Side chains at the interface of a minibinder and an MqsA family antitoxin

A tyrosine in a short loop between two cysteines was the most distinctive residue of this site. It belonged to the target, a type II toxin-antitoxin system MqsA family antitoxin from Pseudomonas, whose site also included an acidic strand and a helix. The binder was a miniprotein of 63 residues. Every structure and every effect on binding described here came from computation, and none was measured.

Target sequence: MKRQQCYSCGAPTGMLAFEQRSELIDYRHLQRHLHGLAGWECQECGEIEFDAASAERYAAAGDQLLEEYRQSVAADMKRIRRQLHLSQKEAVKLLSGGGHNAFSRYERGEVGVPQSLYVLMRLLDRHPQLMKDVLELSEPQRAPSDSSEQAAPQLGAAGG

Starting binder sequence: GKVLEEQLQPNVHVEVYRYGGGLYRIDLMRGERRLKRFWRLGKDLRSIRNIIERFREFVEAAN

Backbone model:
């Protein structure tokens, strides 16, 4: 067994080689198990360095998880929009904002969906009746009508 | 993608790239030449800074 210096903690012979290490990689709710990884582990501080081939496999698996997540979110975006009976243009106007093709790009997985938008979509998926509130809240804020409305917080005060 | 670049000497710097799953690539560079490449499984930037500091010591000792 060959030992090398650990560049993380400085131990002169801390790095012990391994060849059959398994790792669990996760991203959001997705997971991938990798097996047969080779590299070195510091016996003093526990830092792990992969050899180049293992690092490439690990990085590729991580990239695959990111892509899988993007595609699962993209599929959700399309499914939920259709269940709400919105066109892509309507979804931009009412939900996402941005350029006119933003929702199309989300649904193709071309760009990441902002977390707040995705949570909003999932909330609407669970409670479609809330779409009524979305329509009301997406309008410019205005003062309550004269004399009839309680002084409910004017959510349209500048700054929100 | 690249998450950090730190100059150690006028002609020596470190580039750090983050990959999925907490994997980092740490390259020690002299100009456009790569002197050393590290593939490290990490959890935070503090341990990356430790590696950068050890690179600084390595570069100083090599002069």
């Amino acid at each position: 067994m060959k030992r090398q210096q650990c560049y993380s903690c400085g131990a002169p012979t801390g790095m012990l080689a391994f060849e059959q290490r398994s790792e669990l990689i996760d991203y959001r709710h997705l997971q991938r198990h990798l097996h047969g990884l080779a590299g070195w582990e510091c016996q003093e501080c526990g830092e792990i360095e992969f050899d180049a081939a293992s690092a490439e496999r690990y990085a590729a698996a991580g990239d695959q998880l990111l892509e899988e997540y993007r595609q699962s979110v993209a599929a959700d975006m399309k499914r939920i929009r259709r269940q709400l009976h919105l066109s892509q243009k309507e979804a931009v106007k009412l939900l996402s904002g941005g350029g006119h093709n933003a929702f199309s790009r989300y649904e193709r997985g071309e760009v990441g969906v902002p977390q707040s938008l995705y949570v909003l979509m999932r909330l609407l998926d669970r409670h479609p009746q809330l779409m009524k509130d979305v329509l009301e809240l997406s309008e410019p804020q205005r003062a309550p009508s004269d004399s009839s409305e309680q002084a409910a917080p004017q959510l349209g005060a500048a700054g929100g | 993608g690249k998450v950090l670049e730190e100059q150690l000497q006028p002609n020596v710097h470190v580039e750090v790239y983050r990959y999925g799953g907490g994997l980092y690539r740490i390259d020690l560079m002299r100009g456009e030449r790569r002197l050393k490449r590290f593939w490290r499984l990490g959890k935070d930037l503090r341990s990356i800074r430790n590696i950068i500091e050890r690179f600084r010591e390595f570069v100083e000792a090599a002069n």

In the starting model, that tyrosine, Tyr7, lay against binder residues Lys36, Phe38, Ile51, Arg54 and Phe55. The binder's fourth strand paired with the acidic strand, with backbone hydrogen bonds from Trp39 and Leu41 to target Phe50 and Ile48, respectively. Binder Tyr19, Gly21 and Leu23 met the target helix around Tyr58 and Ala59. Each candidate carried one substitution in the binder and was compared with the parent, meaning the best design up to that point.

Trp39→Ile, in the fourth strand, was predicted to be strongly deleterious. The tryptophan had rested on target Ala55 while its backbone paired with Phe50. With isoleucine, the binder could not be placed reliably on the target, so there were no new contacts to examine. A side chain that branches next to the backbone may have fitted poorly here, although isoleucine generally suits strands. The starting design remained the parent.

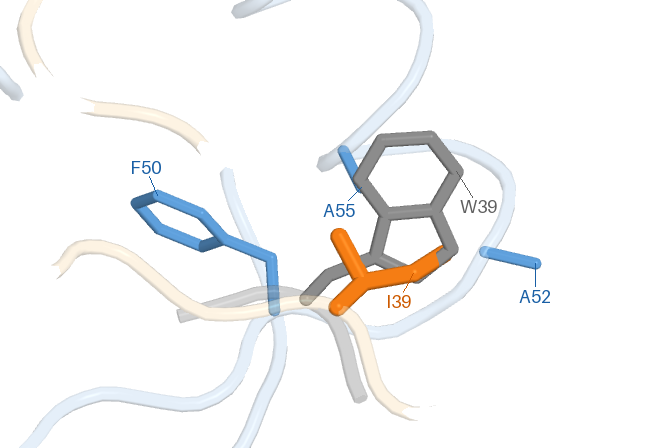
Trp39→Ile is shown with the old side chain in gray, the new one in orange, and target Phe50, Ala52 and Ala55 in blue. Dashes in these pictures mark polar contacts in a single prediction; the description keeps to bonds found in a majority of the models.

Gly20→Leu, in the second strand, was predicted to be strongly beneficial. Glycine had only grazed target Tyr58 and Gly62, whereas leucine reached Ile25 and Tyr27 on a target strand and Gly62, Leu65 and Leu66 on the helix. A glycine in a helix leaves room for a partner's side chain, and covering the nonpolar surface around this one probably accounted for the gain. Elsewhere, binder Arg40 moved its salt bridge from target Glu47 to Glu49, and binder Ser47 gained a hydrogen bond to Glu47. This candidate became the parent.

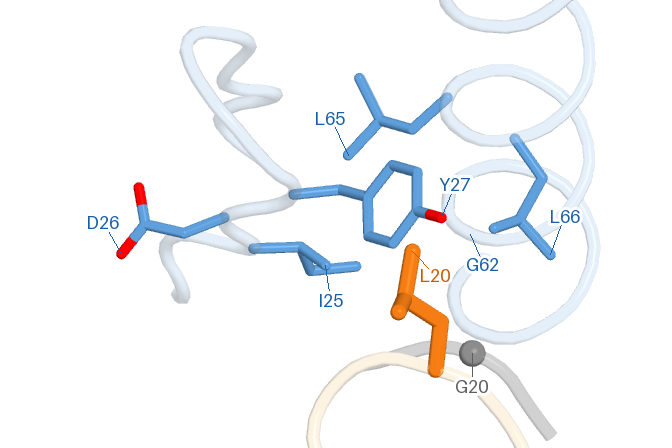
Gly20→Leu is shown with target Ile25, Tyr27, Gly62, Leu65 and Leu66.

For Leu35→Met, in the fourth strand, the prediction was neutral. Neither side chain made lasting contact with the target, so exchanging one nonpolar residue for another had little to act on. Binder Arg54 regained a contact with target Gly10, without evident benefit, and Leu35 stayed.

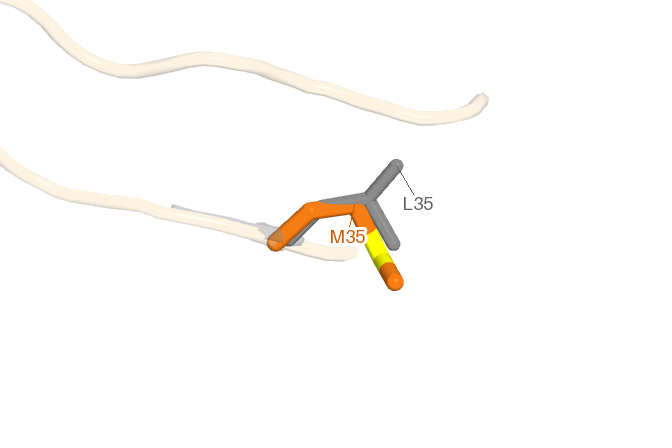
Leu35→Met is shown with no target residue near enough to draw.

Ser47→His, in the binder's helix, was predicted to be neutral. The serine's hydrogen bond to target Glu47 gave way to glancing contact with Ser8 and Glu47, and binder Arg40 no longer leaned on Glu47. The hydrogen bond was apparently worth little, as is common when water can take a partner's place. Histidine was not carried forward.

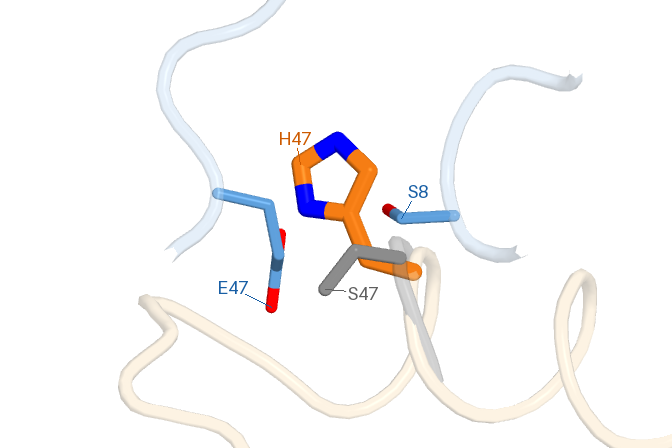
Ser47→His is shown beside target Ser8 and Glu47.

At the same position, Ser47→Asn had a neutral predicted effect. The asparagine amide preserved the hydrogen bond to target Glu47 and added some packing against it. Since serine, histidine and asparagine fared alike, this position seemed to accept various polar residues, with or without that bond. The parent kept its serine.

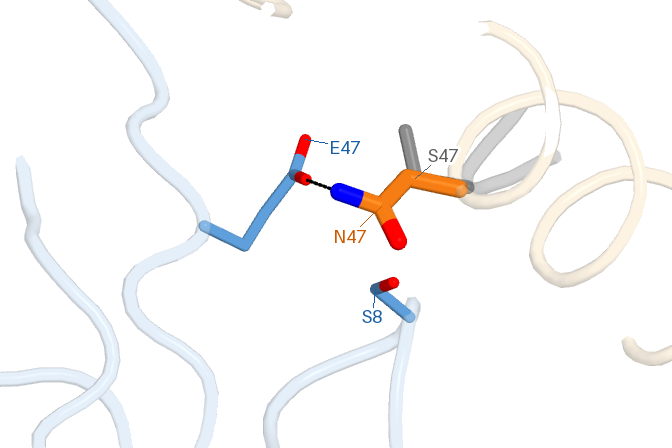
Ser47→Asn is shown beside target Ser8 and Glu47.

Leu20→Met was predicted to leave binding about the same. Methionine still lay against target Tyr27, Gly62 and Leu66 but gave up Ile25 and Leu65, and the bond from binder Ser47 to target Glu47 disappeared. A flexible nonpolar chain covering part of the patch appeared to be sufficient. Leucine was retained.

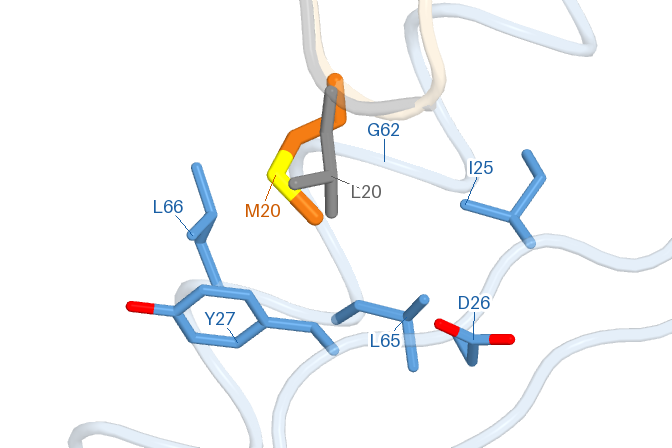
Leu20→Met is shown among target Ile25, Tyr27, Gly62, Leu65 and Leu66.

The candidate with Tyr19→Phe, in the second strand, was predicted to be neutral. Both rings sat on target Ala59, which suggested that this contact had no need of the tyrosine hydroxyl. Binder Ser47 again lost its bond to target Glu47 at no apparent cost. The parent was unchanged.

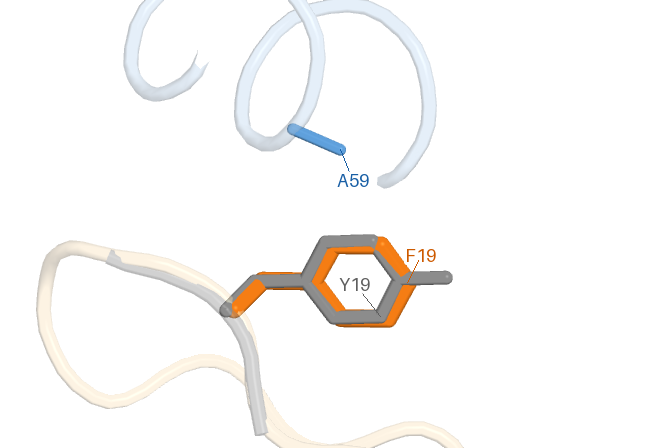
Tyr19→Phe is shown next to target Ala59.

Leu20→Arg came out as neutral in the prediction. Like methionine, arginine kept the contacts with target Tyr27, Gly62 and Leu66 and lost those with Ile25 and Leu65. It also formed a hydrogen bond to the backbone of Gly62 and a salt bridge with Asp63. Arginine has a hydrocarbon stem beneath its charged tip, so the common requirement at position 20 was probably a side chain long enough to lie across the patch. The added polar contacts brought no net advantage, and Leu20 stayed.

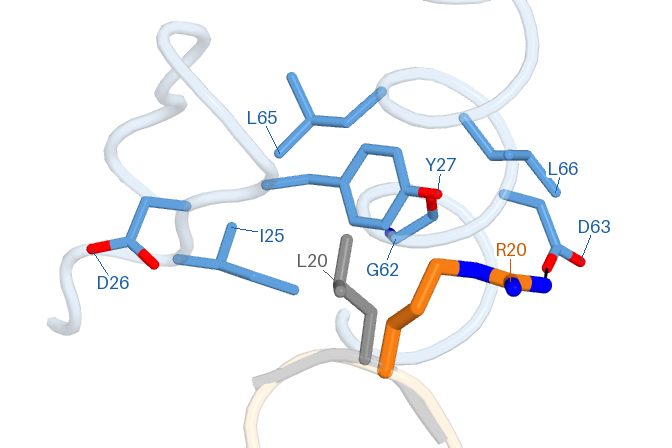
Leu20→Arg is shown with target residues including Tyr27, Gly62, Asp63 and Leu66.

In the first strand, Gln9→Glu was predicted to be neutral. Neither residue engaged the target in a sustained way, so the new negative charge presumably lay too far from the acidic strand to matter. It was not adopted.

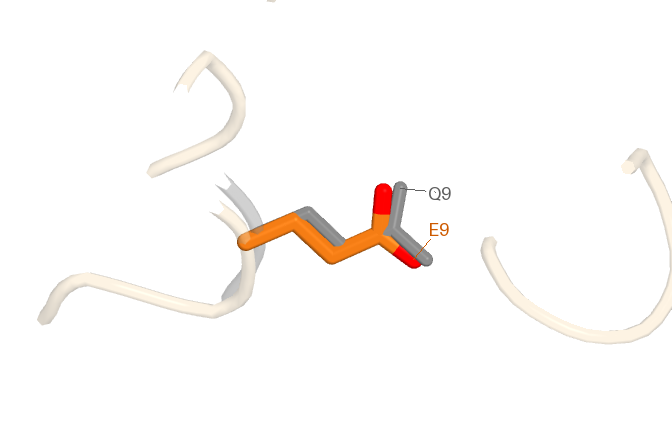
Gln9→Glu is shown with no target residue in drawing range.

Arg33→Glu, a charge reversal in the fourth strand, also had a neutral predicted effect. Although this strand paired with the target farther along, position 33 made no persistent contact with either side chain in place. The parent kept Arg33.

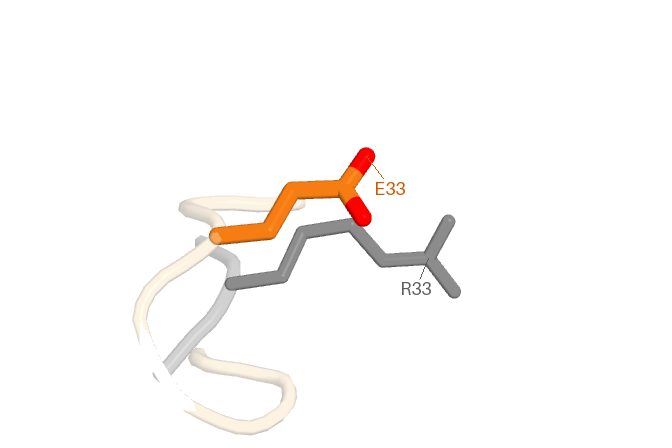
Arg33→Glu is shown without target residues, as none lay close by.

Gly42→Ile, in the loop after the fourth strand, was predicted to be beneficial. Both residues only brushed target Glu47, so their own contacts did not explain the result. Nearby, binder Arg40 exchanged its packing against Glu47 for a salt bridge with it and gained a hydrogen bond to target Ser8. Isoleucine allows far fewer backbone conformations than glycine, and it may have steadied the loop in a way that helped position the arginine. This candidate, carrying Gly20→Leu/Gly42→Ile, became the parent.

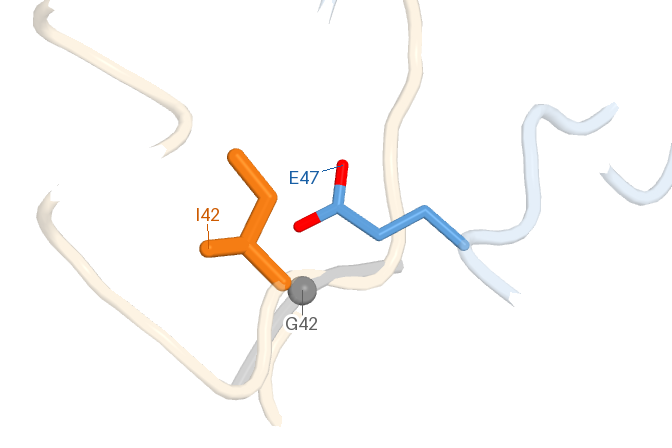
Gly42→Ile is shown near target Glu47.

The prediction for Phe38→Met, in the fourth strand, was neutral. Methionine lay against target Tyr7 and Glu49 as phenylalanine had, though binder Arg54 lost its hydrogen bond to the Tyr7 backbone. Nonpolar bulk seemed to serve here whether or not it was aromatic. Phe38 was kept.

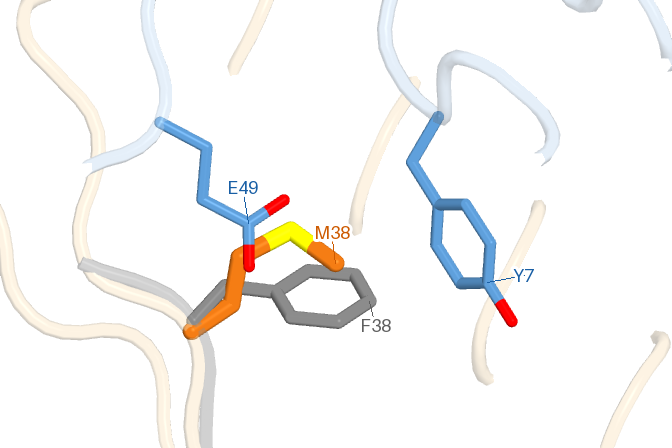
Phe38→Met is shown with target Tyr7 and Glu49.

Leu23→Tyr, in the third strand, was predicted to be strongly deleterious. Leucine had nestled against target Phe50, Tyr58 and Ala59. Tyrosine touched these and Ala55 as well, and binder Tyr19, Trp39 and Ile42 also gained packing. However, the backbone hydrogen bonds from binder Gly21 to target Tyr58 and from binder Trp39 to target Phe50 were lost, along with the salt bridge from binder Arg40 to target Glu47. The larger ring probably wedged the partners out of alignment, and the extra contact could not make up for the disturbed strand pairing. Leu23 remained.

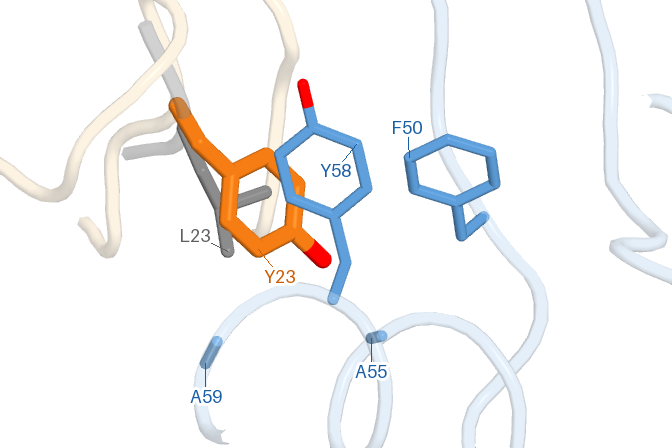
Leu23→Tyr is shown with target Phe50, Ala55, Tyr58 and Ala59.

At the binder's C terminus, Asn63→Gln was predicted to be neutral. The substitution lengthened an amide side chain that had no stable contact with the target before or after, and it was set aside.

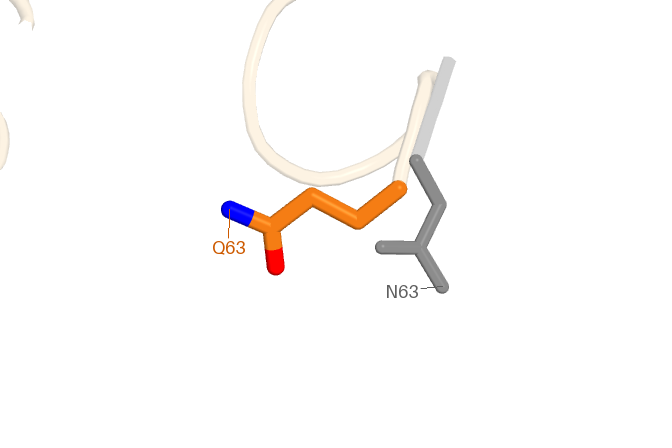
Asn63→Gln is shown with the target too distant to be drawn.

Ile51→Val, in the binder's helix, made no appreciable difference to predicted binding. Valine, shorter by one carbon but still branched and nonpolar, maintained the contact with target Tyr7. A small loss of volume was evidently tolerable, but the parent kept isoleucine.

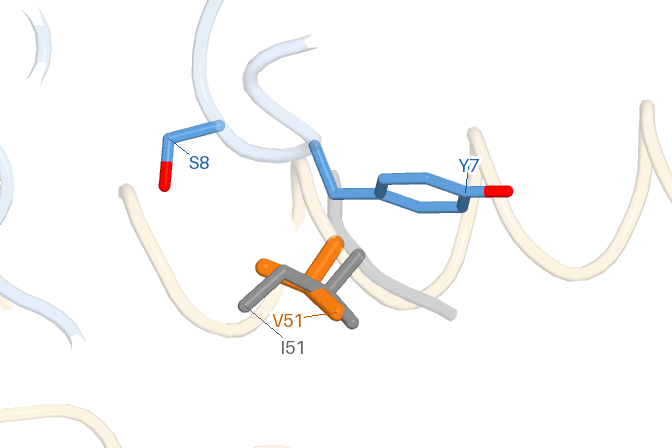
Ile51→Val is shown beside target Tyr7 and Ser8.

Trp39→Glu was predicted to be neutral. Glutamate preserved both the backbone pairing with target Phe50 and the contact with Ala55, and it added a backbone hydrogen bond to Glu49. The large indole ring was therefore dispensable, at least in this parent. The earlier result with isoleucine more likely reflected that residue's shape, or the less favorable design in which it was tested, than a strict need for tryptophan. Trp39 was retained.

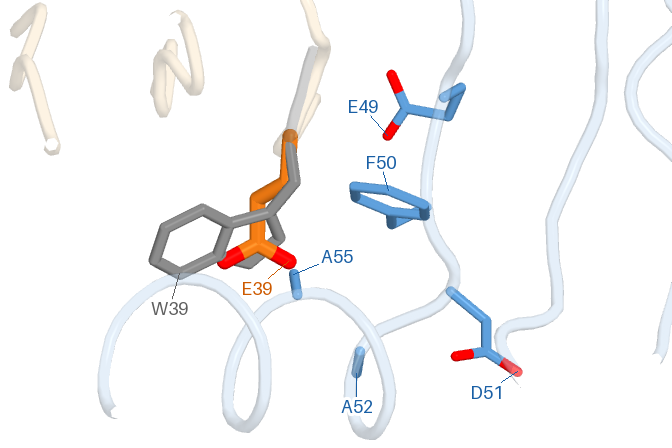
Trp39→Glu is shown with target Glu49, Phe50, Asp51, Ala52 and Ala55.

One residue along, Arg40→Glu was predicted to be deleterious. Arginine had formed a hydrogen bond to target Ser8 and a salt bridge with Glu47 while resting on Glu49. Glutamate still touched Glu49, but it lost those polar bonds and put a negative charge close to both target glutamates. Repulsion, together with the lost bonds, was the likely cause. The contrast with positions 33 and 39 suggested that the placement of a charge mattered more than the binder's net charge. Arg40 stayed.

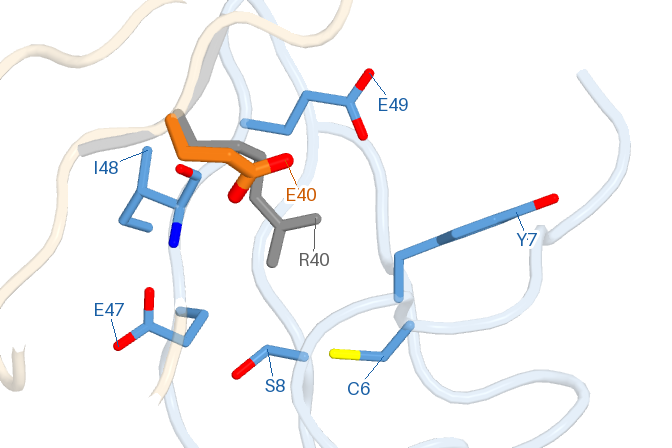
Arg40→Glu is shown with target residues including Tyr7, Ser8, Glu47 and Glu49.

For Gly21→Leu, in the loop after the second strand, the predicted effect was neutral. The backbone hydrogen bond to target Tyr58 survived, and the new side chain reached Ile25, Tyr27, Tyr58 and Gly62. At the same time, binder Leu20 lost its hold on target Ile25, Tyr27 and Leu65. The neighboring leucines seemed to compete for one patch, so that one gained roughly what the other gave up. Glycine was kept.

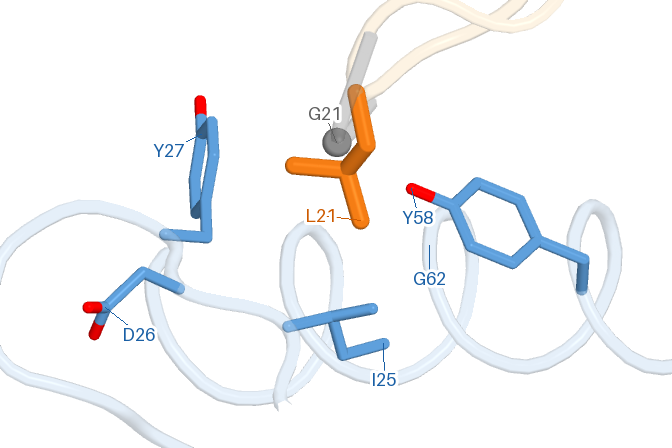
Gly21→Leu is shown with target Ile25, Tyr27, Tyr58 and Gly62.

Ile51→Asn was predicted to be deleterious. Asparagine still touched target Tyr7 and added a hydrogen bond to Glu47, while binder Phe38 lost contact with target Glu49. Because valine had been tolerated, polarity was a more plausible cause than smaller size. An amide must shed water to sit against an aromatic ring, and the new bond may not have repaid that cost. The substitution was dropped.

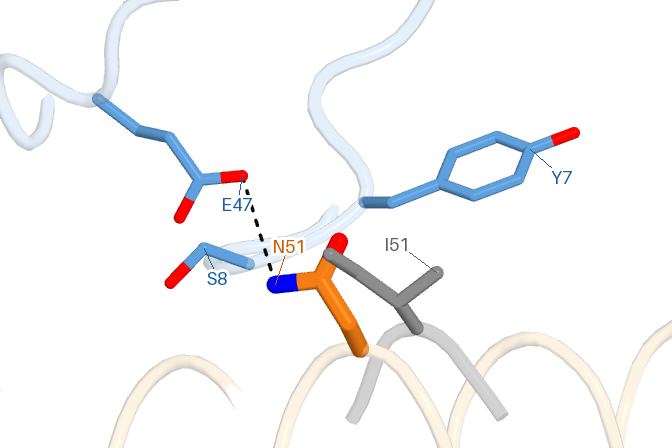
Ile51→Asn is shown with target Tyr7, Ser8 and Glu47.

The best design overall carried Gly20→Leu/Gly42→Ile. Together these substitutions were predicted to be strongly beneficial relative to the start, and the interface was modelled with confidence.

Final binder sequence: GKVLEEQLQPNVHVEVYRYLGGLYRIDLMRGERRLKRFWRLIKDLRSIRNIIERFREFVEAAN

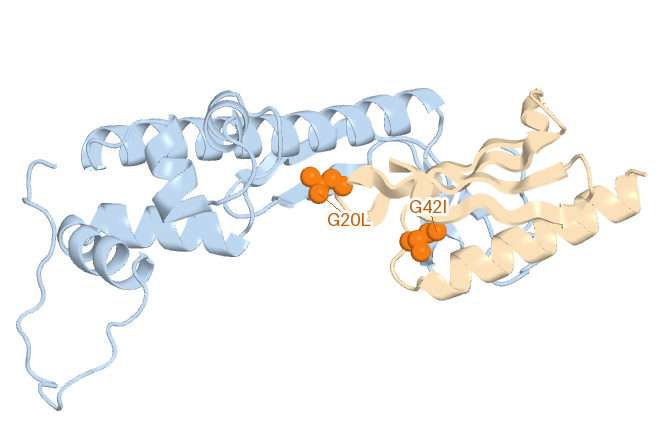
The whole final complex is shown with the target in pale blue, the binder in pale orange, and the binder's Leu20 and Ile42 side chains as orange spheres.

The predictions favored a binder that paired its backbone with target Phe50 and Ile48 through positions 39 and 41, and covered the nonpolar surfaces on either side. Toward the target helix, they favored a long side chain at binder position 20 to reach target Tyr27, Gly62 and Leu66, with leucine, methionine and arginine serving about equally. Leucine suited position 23, and either aromatic ring tested suited position 19. Around target Tyr7, the favored arrangement had nonpolar residues at binder positions 38 and 51, alongside Arg54 and Phe55, which were never varied. Near target Glu47 and Glu49, it had arginine at binder position 40 and isoleucine in the loop at 42.

The choices the predictions disfavored in the binder were glycine at 20 or 42, a bulky tyrosine at 23, isoleucine at 39, a negative charge at 40 and a polar amide at 51. Additional contacts offered no predicted advantage when they displaced a neighbor or came at the expense of the backbone pairing.